The binder covers a patch of strands and neighbouring loops on a YhcH/YjgK/YiaL family protein from Bacteroidota, a surface that mixes aromatic, aliphatic and charged side chains. It is a 72-residue minibinder with three helices and a short tail. All structures and binding outcomes here are computed predictions, and none has been measured in an assay.

Target: MILDSVDNIEFYKSFNADIYEGLQFIKNAPVDIALGEYPISANVKALVMEYETKIDNGFGYEAHKRVIDIQFPFIGKELVKYVTLDKLSAYTAYDEVKDVTFYRTTEPESEVVIGNGIYGIFFPIDAHAPQHCYSNMPEYIKKIVIKIKVT

Starting binder: SEEARKRMMQVAYAREFPAFVDEQLAEIERSEDPEALKAETEREMEEMKEEFKERFGGSFDEFIYEEAHEFQ

In silico complex, binder last:
């Protein structure tokens, strides 16, 4: 998992071309970008979504087998819980179409805050539980999620 | 309406399932025979998902995905 600022995206230019392409989309997105799905390249797409944060997101952790997730709230801040897959118990079957499994855990979890210029990168081994309040108060979120195929 | 009541029951059922899983994981952690309790929990989860399908006509796993992404 990577936690970093949109001011540092140039550091990733040589690291992974698809990650860098997704970070450029995030940095260049207009503030009034419409909700929906945006193809970027053969391996990269963006999802623009909105919601309110919750004290408990109600579904727990999700992980993706075939994509890297970049998550960036450009309106609002949210707390994302993070645990590696080896610490998790699946409670749904892997969905081949949606590329997702949902998990629960009793293990201690790490917490990060994303938004206000900070993004998170979640690899296939990184299960994440988004949509949480960082301040115990619901907050409006408008978020870009970059989906990057892993071949 | 009957459709609104059905959806409210689906949401209630779907929210109770993760709570059941969390409770069972805690029991497994405290168990002197965690593998037996784990296997029993897996069977019960499958029964709950079949009940969801019989009562509501759709997959529980699909419903969880939609709930997680309903707000986009």
């Amino acid at each position: 998992m990577i936690l970093d600022s949109v001011d540092n995206i140039e550091f990733y230019k040589s690291f992974n071309a698809d990650i860098y392409e997704g970070l450029q989309f995030i940095k260049n997105a207009p503030v009034d970008i419409a909700l929906g799905e945006y193809p970027i390249s053969a391996n990269v797409k963006a999802l623009v979504m909105e919601y309110e944060t919750k004290i408990d997101n109600g579904f727990g952790y999700e992980a993706h087998k075939r994509v890297i997730d970049i998550q960036f709230p450009f309106i609002g801040k949210e707390l994302v819980k993070y645990v590696t897959l080896d610490k998790l118990s699946a409670y749904t079957a892997y969905d081949e179409v949606k590329d997702v499994t949902f998990y629960r855990t009793t293990e201690p979890e790490s917490e990060v805050v994303i938004g206000n210029g900070i993004y998170g990168i979640f690899f296939p081994i990184d299960a994440h539980a988004p949509q949480h309040c960082y301040s115990n108060m619901p907050e409006y979120i408008k978020k870009i999620v970059i989906k990057i195929k892993v071949t | 309406s009957e459709e609104a009541r059905k959806r409210m029951m689906q949401v209630a059922y779907a929210r109770e399932f993760p709570a059941f899983v969390d409770e069972q994981l805690a029991e497994i952690e405290r168990s002197e025979d965690p593998e037996a309790l784990k296997a029993e929990t897996e069977r019960e989860m499958e029964e709950m998902k079949e009940e969801f399908k019989e009562r509501f006509g759709g997959s529980f796993d699909e419903f969880i995905y939609e709930e997680a992404h309903e707000f986009q």

Each round mutates the parent sequence, meaning the best binder so far. Residues belong to the binder unless assigned to the target.

## Round 1, helix 3

Problem: Estimate whether I64V improves, impairs or maintains binding.

Solution: It likely maintains binding. I64 rests against the target's Y91 and F102, and valine keeps both while adding target T92. A slightly smaller hydrophobic side chain seems sufficient. The parent sequence stays.

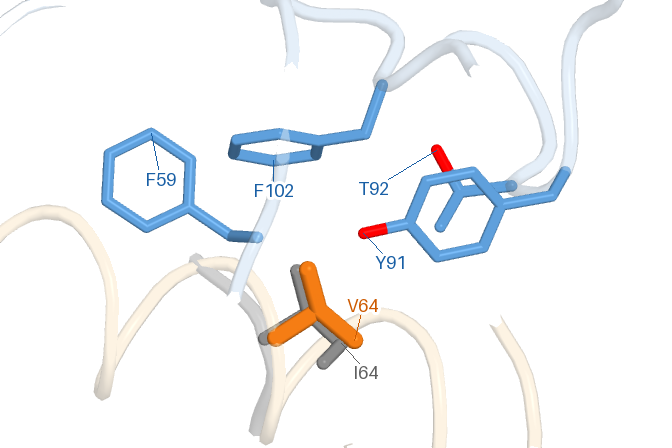
I64V near target Y91, T92 and F102, with the old side chain gray, the new one orange and target residues blue. The close-ups each come from a single predicted structure, whose polar contacts are dashed; the text counts only contacts that most of the models share.

## Round 2, helix 1

Problem: Would the binder bind better or worse after D22E?

Solution: Worse, by prediction. D22 forms a salt bridge with target R104, whereas the variant cannot be placed reliably. Glutamate keeps the charge but adds a methylene, so the bridge probably depends on reach as well. D22 stays.

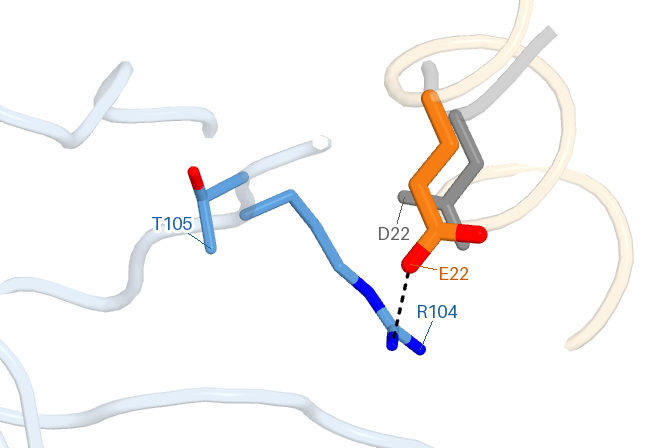
D22E near target R104 and T105.

## Round 3, helix 2

Problem: Following K49F, how does the binder compare with the parent sequence?

Solution: It is predicted to bind far worse. K49 donates a hydrogen bond to the backbone of target Y91. A phenyl ring cannot do that, which may be why the variant finds no dependable binding position. K49 stays.

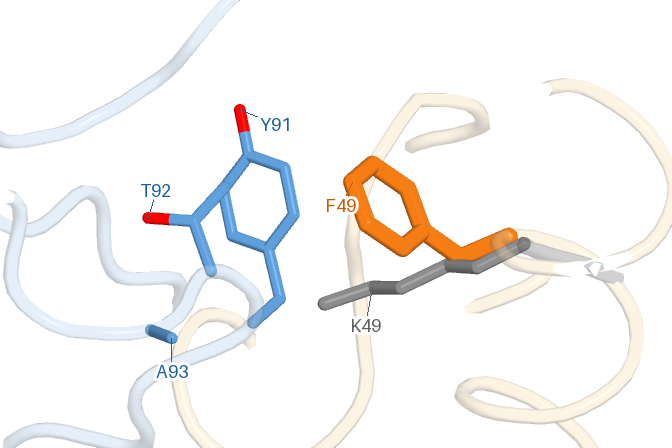
K49F overlaid on the earlier pose, near target Y91, T92 and A93.

## Round 4, helix 2

Problem: Does the M48R variant bind less well than the parent sequence?

Solution: No, it is predicted to bind better. Neither methionine nor arginine touches the target consistently, so contacts do not explain the gain. M48R joins the parent sequence.

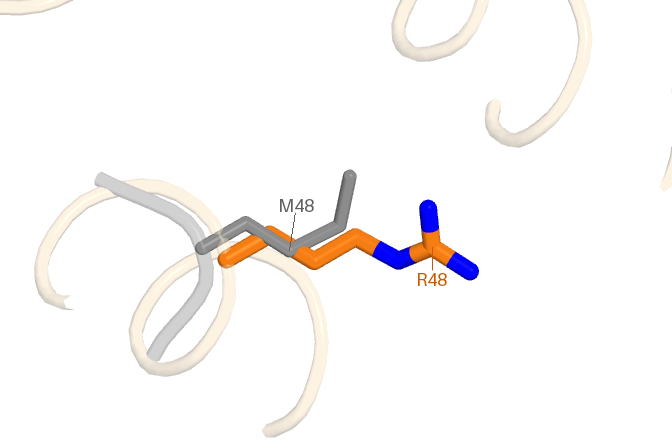
M48R, with no target residue close enough to draw.

## Round 5, tail

Problem: Will F71Y let the binder engage the target more strongly?

Solution: No, the modelled strength is about the same. F71 grazes the target's M49 and E50, and tyrosine grazes only M49. Binder E62 also moves near the like-charged target D95. The ring seems too peripheral for a hydroxyl to matter, and the mutation is dropped.

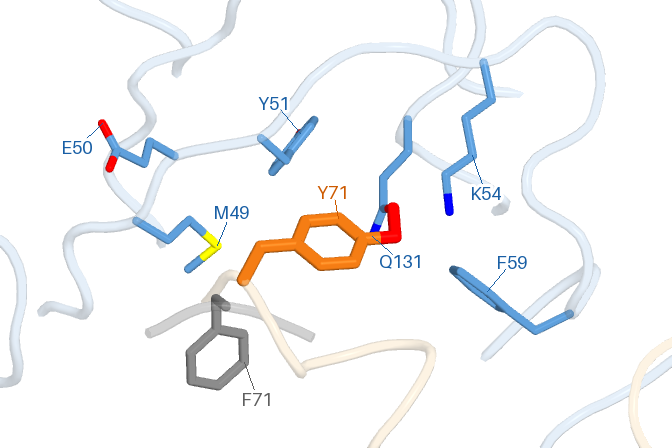
F71Y near target M49, E50 and Y51.

## Round 6, helix 1 and tail

Problem: Estimate whether F17Y with E70F improves, impairs or maintains binding.

Solution: The pair likely impairs it severely. F17 lies against target Y91 and E70 brushes target K54, but the variant has no trustworthy placement. Either a hydroxyl at a hydrophobic contact or a bulky ring replacing an acid could be responsible. Neither is kept.

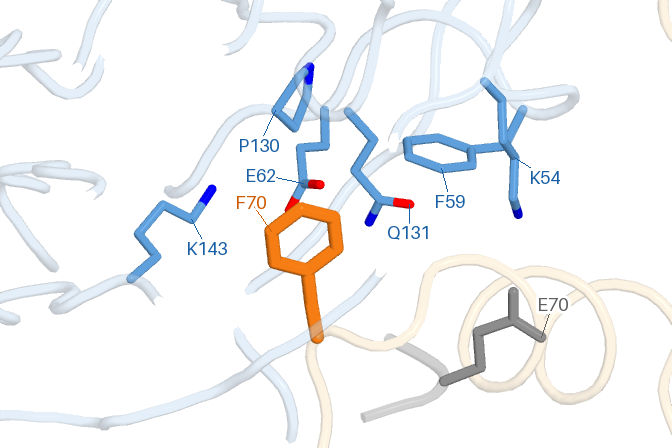
E70F overlaid on the earlier pose, near target K54, F59 and Q131.

## Round 7, helix 3

Problem: Would the binder bind better or worse after Y65D?

Solution: Much worse, the prediction says. Y65 spreads across the target's K98, V100 and F102, while the aspartate variant settles into no clear position. A short, charged side chain presumably cannot cover this largely nonpolar patch. Y65 stays.

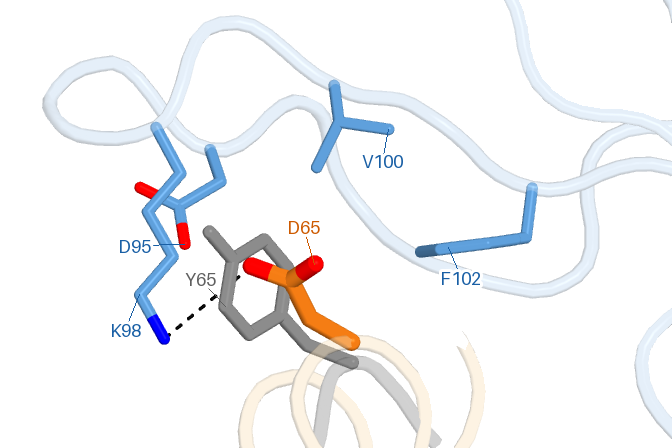
Y65D near target K98, V100 and F102.

## Round 8, helix 1 and tail

Problem: Following D22E and H69Y, how does the binder compare with the parent sequence?

Solution: Its computed binding is far worse. The parent has D22 paired with target R104 and H69 hydrogen-bonded to target E62; the variant's placement is uncertain. D22E was already unfavorable alone, so the share due to H69Y is unclear. Both are discarded.

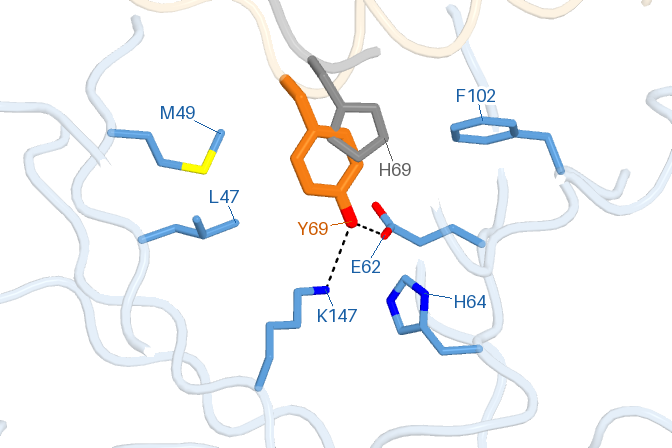
H69Y near target E62, H64 and F102.

## Round 9, helix 1

Problem: Does the variant with A14L and P18V bind less well than the parent sequence?

Solution: No, it is expected to bind better. A14 has no lasting contact, whereas leucine lightly touches the target's G58, F59 and Y91. V18 keeps proline's contact with target R104 and adds Y91. The binder shifts, bringing E29 against target T106 but losing hydrogen bonds from D61 to the target's A93 backbone and from the A68 backbone to target Q131. Binder R7 and E62 also approach like charges.

Extra hydrophobic cover, or a more regular helix without proline, may outweigh these costs. Neither mutation can be credited alone, and both carry forward.

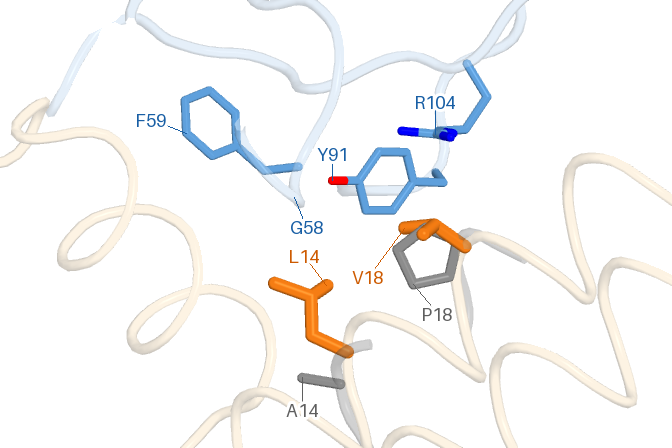
A14L and P18V near target G58, F59, Y91 and R104.

## Round 10, helix 1

Problem: Will E29K let the binder engage the target more strongly?

Solution: Yes, more strongly in the prediction. E29 touches and hydrogen-bonds to target T106 but sits close to the negative target E107. Lysine gives up T106 and forms a salt bridge with E107, so turning repulsion into attraction probably drives the gain. The D61, A68 and H69 hydrogen bonds return, while E67 loses a salt bridge to target K54 and Y65 a hydrogen bond to target D95. E29K is kept.

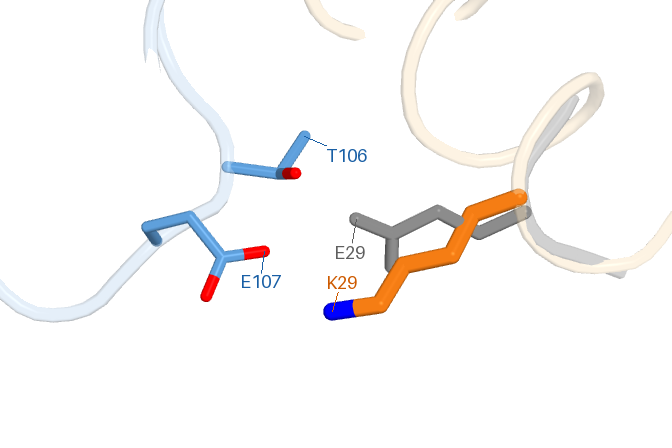
E29K near target T106 and E107.

## Round 11, tail

Problem: Estimate whether F71N improves, impairs or maintains binding.

Solution: It likely improves binding. F71 now only skims target L47, and asparagine makes no persistent contact. The ring appears dispensable, though contacts do not account for the gain. F71N enters the parent sequence.

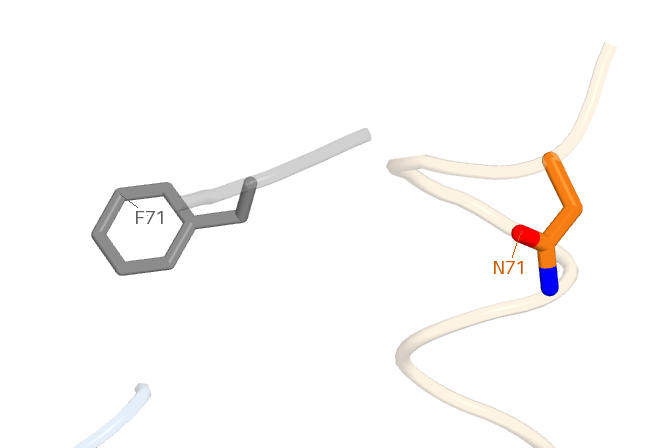
F71N, with the old binder overlaid on the new pose and no target residue close enough to draw.

## Round 12, helix 3

Problem: Would the binder bind better or worse after D61S?

Solution: Neither; predicted binding is similar. D61 leans on target T92 and hydrogen-bonds to the target's A93 backbone. Serine only brushes T92 and F102, suggesting that this bond is not essential. Meanwhile V21 gains target Y91 and L25 leaves target T105. D61 stays.

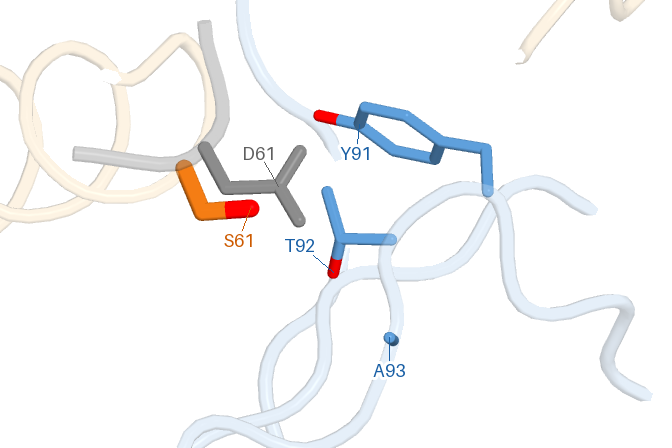
D61S near target Y91, T92 and A93.

## Round 13, helix 1 and tail

Problem: Following D22S and Q72E, how does the binder compare with the parent sequence?

Solution: It is modelled to bind far worse, with no reliable placement. Serine cannot make D22's salt bridge to target R104. Q72 rests on target Y51 and hydrogen-bonds to the target's E52 backbone, and glutamate would bring negative charge to this acidic strand. Either change could hurt, and neither is kept.

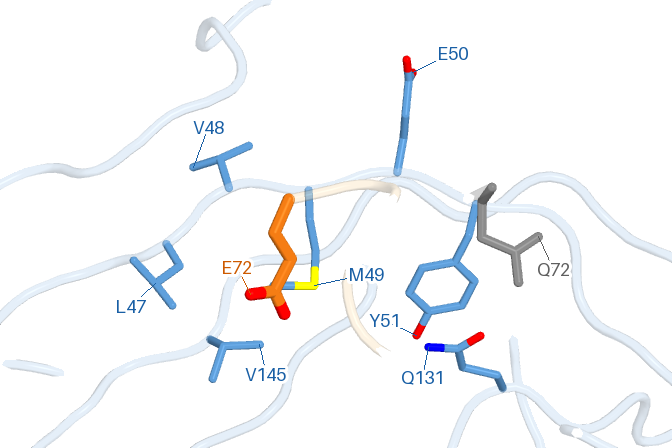
Q72E overlaid on the earlier pose, near target M49, E50 and Y51.

## Round 14, helix 3

Problem: Does the D61T variant bind less well than the parent sequence?

Solution: Yes, it is predicted to bind less well. Threonine loses the bond to target A93 and keeps only slight contact with target T92, while L25 leaves target T105. Serine tolerated the same losses, so threonine's branched shape, less suited to a helix, may be the difference. D61 stays.

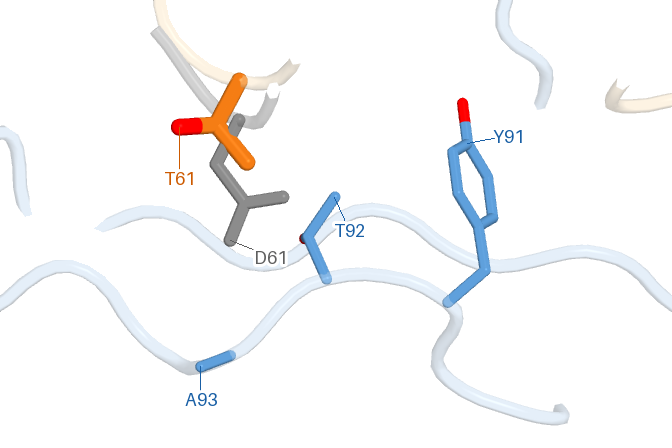
D61T near target Y91, T92 and A93.

## Round 15, helix 3

Problem: Will F60Y let the binder engage the target more strongly?

Solution: No, far less strongly by prediction. F60 sits against target Y91, but tyrosine holds no regular contact. V21 picks up Y91, and L25 loses target T105. The added hydroxyl may be hard to accommodate in nonpolar surroundings. The mutation is dropped.

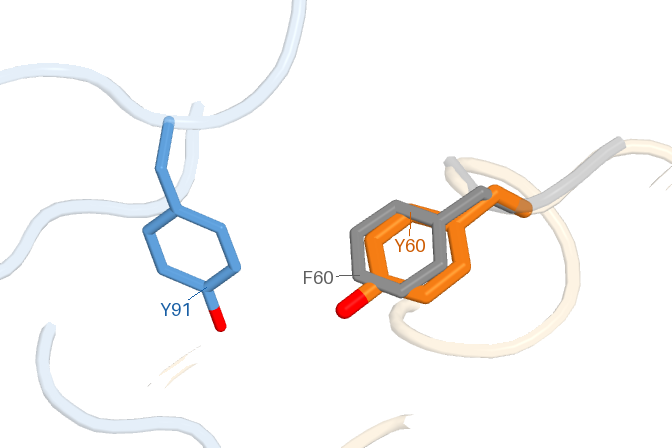
F60Y near target Y91.

## Round 16, helix 3 and tail

Problem: Estimate whether F60M with E70P improves, impairs or maintains binding.

Solution: The pair likely improves it. E70 has no stable contact, whereas proline lies against target Y51 and may stiffen the tail. M60 gives up target Y91 and L25 leaves target T105, as with F60Y, so those losses alone probably do not explain round 15. The two mutations' effects cannot be separated, and both are kept.

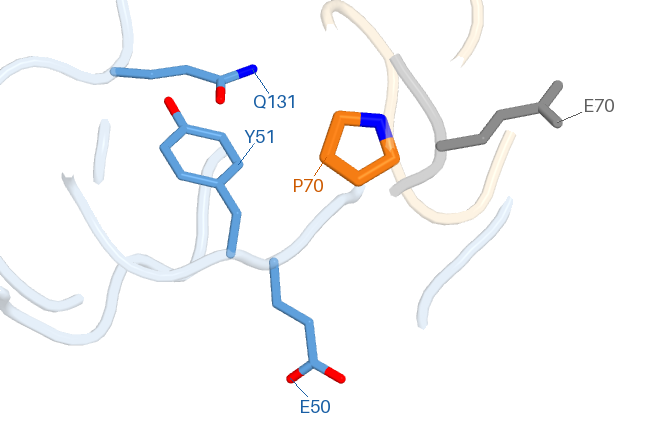
E70P near target E50, Y51 and Q131.

## Round 17, helix 3

Problem: Would the current parent sequence bind better or worse after Y65D?

Solution: Worse, according to the prediction. This time aspartate touches the target's K98 and F102 and forms a salt bridge with K98, but it loses tyrosine's contact with V100. The charge pair apparently cannot replace the ring's broad coverage. Y65 stays.

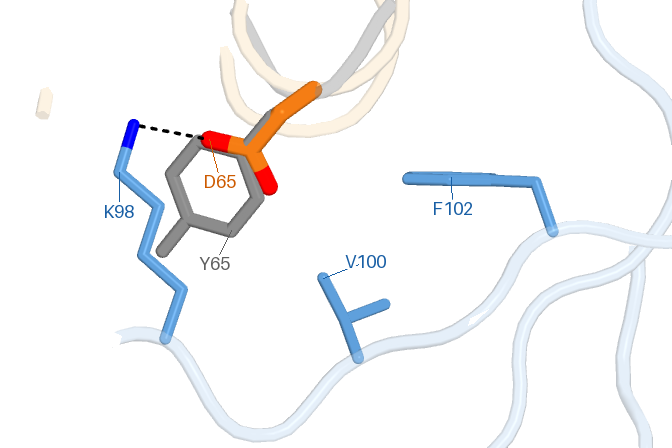
Y65D near target K98, V100 and F102.

## Round 18, helices 1 and 3

Problem: Following V21M and A68V, how does the binder compare with the parent sequence?

Solution: It is expected to bind worse. V21 presses on target R104, while methionine only grazes R104 and Y91. V68 retains alanine's contacts with the target's F59 and F102, but its backbone hydrogen bond moves from target Q131 to K54. L14 and R15 gain target F59 and I64 gains target T92, yet P70 loses target Y51. Either larger side chain may disturb a close fit. Neither is kept.

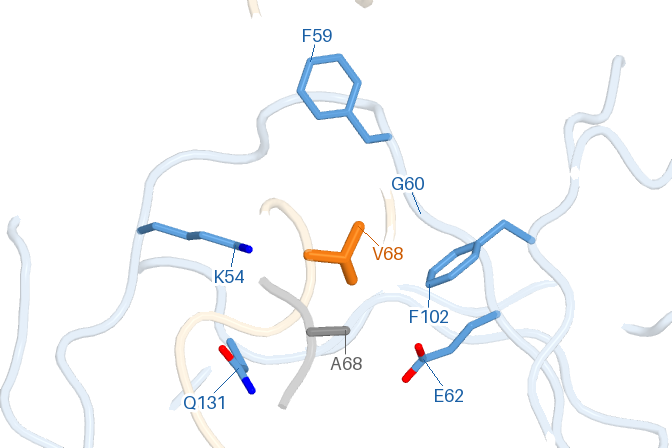
A68V near target K54, F59, F102 and Q131.

## The final design

The best design comes from round 16 and carries A14L, P18V, E29K, M48R, F60M, E70P and F71N. It is predicted to bind far better than the starting binder, with a confidently modelled interface.

Final binder: SEEARKRMMQVAYLREFVAFVDEQLAEIKRSEDPEALKAETEREMEERKEEFKERFGGSMDEFIYEEAHPNQ

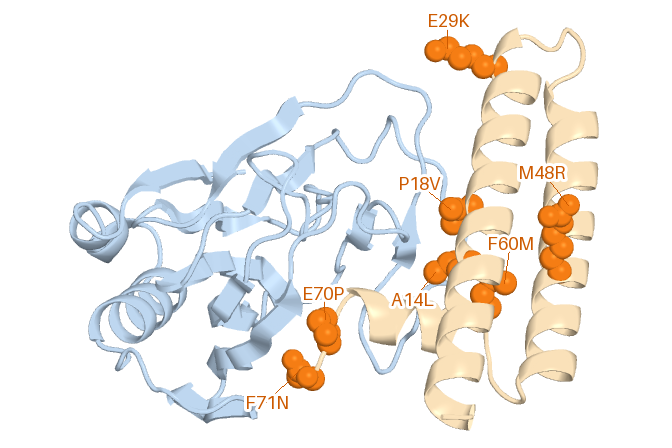
The final complex, with the target pale blue, the binder pale orange and changed side chains as orange spheres.

## What this target wants

The predictions favor hydrophobic cover over the target's Y91 and F102. F17, V18, M45 and I64 surround Y91, while I64, Y65 and A68 meet F102. Position 64 accepts valine, but 65 does best with its aromatic ring. V18, V21 and L25 line target R104, and P70 rests on target Y51.

Around this core, they favor matched polar partners: a short acid at 22 for target R104, a positive side chain at 29 for target E107, and a donor at 49 for the target's Y91 backbone. E67 pairs with target K54, and H69 hydrogen-bonds to target E62. Away from steady contact, arginine is preferred at 48 and asparagine at 71.

They disfavor glutamate at 22 or 29, phenylalanine at 49, tyrosine at 60, threonine at 61 and aspartate at 65. Enlarging 21 and 68 together is also predicted to weaken binding, even though new contacts appear.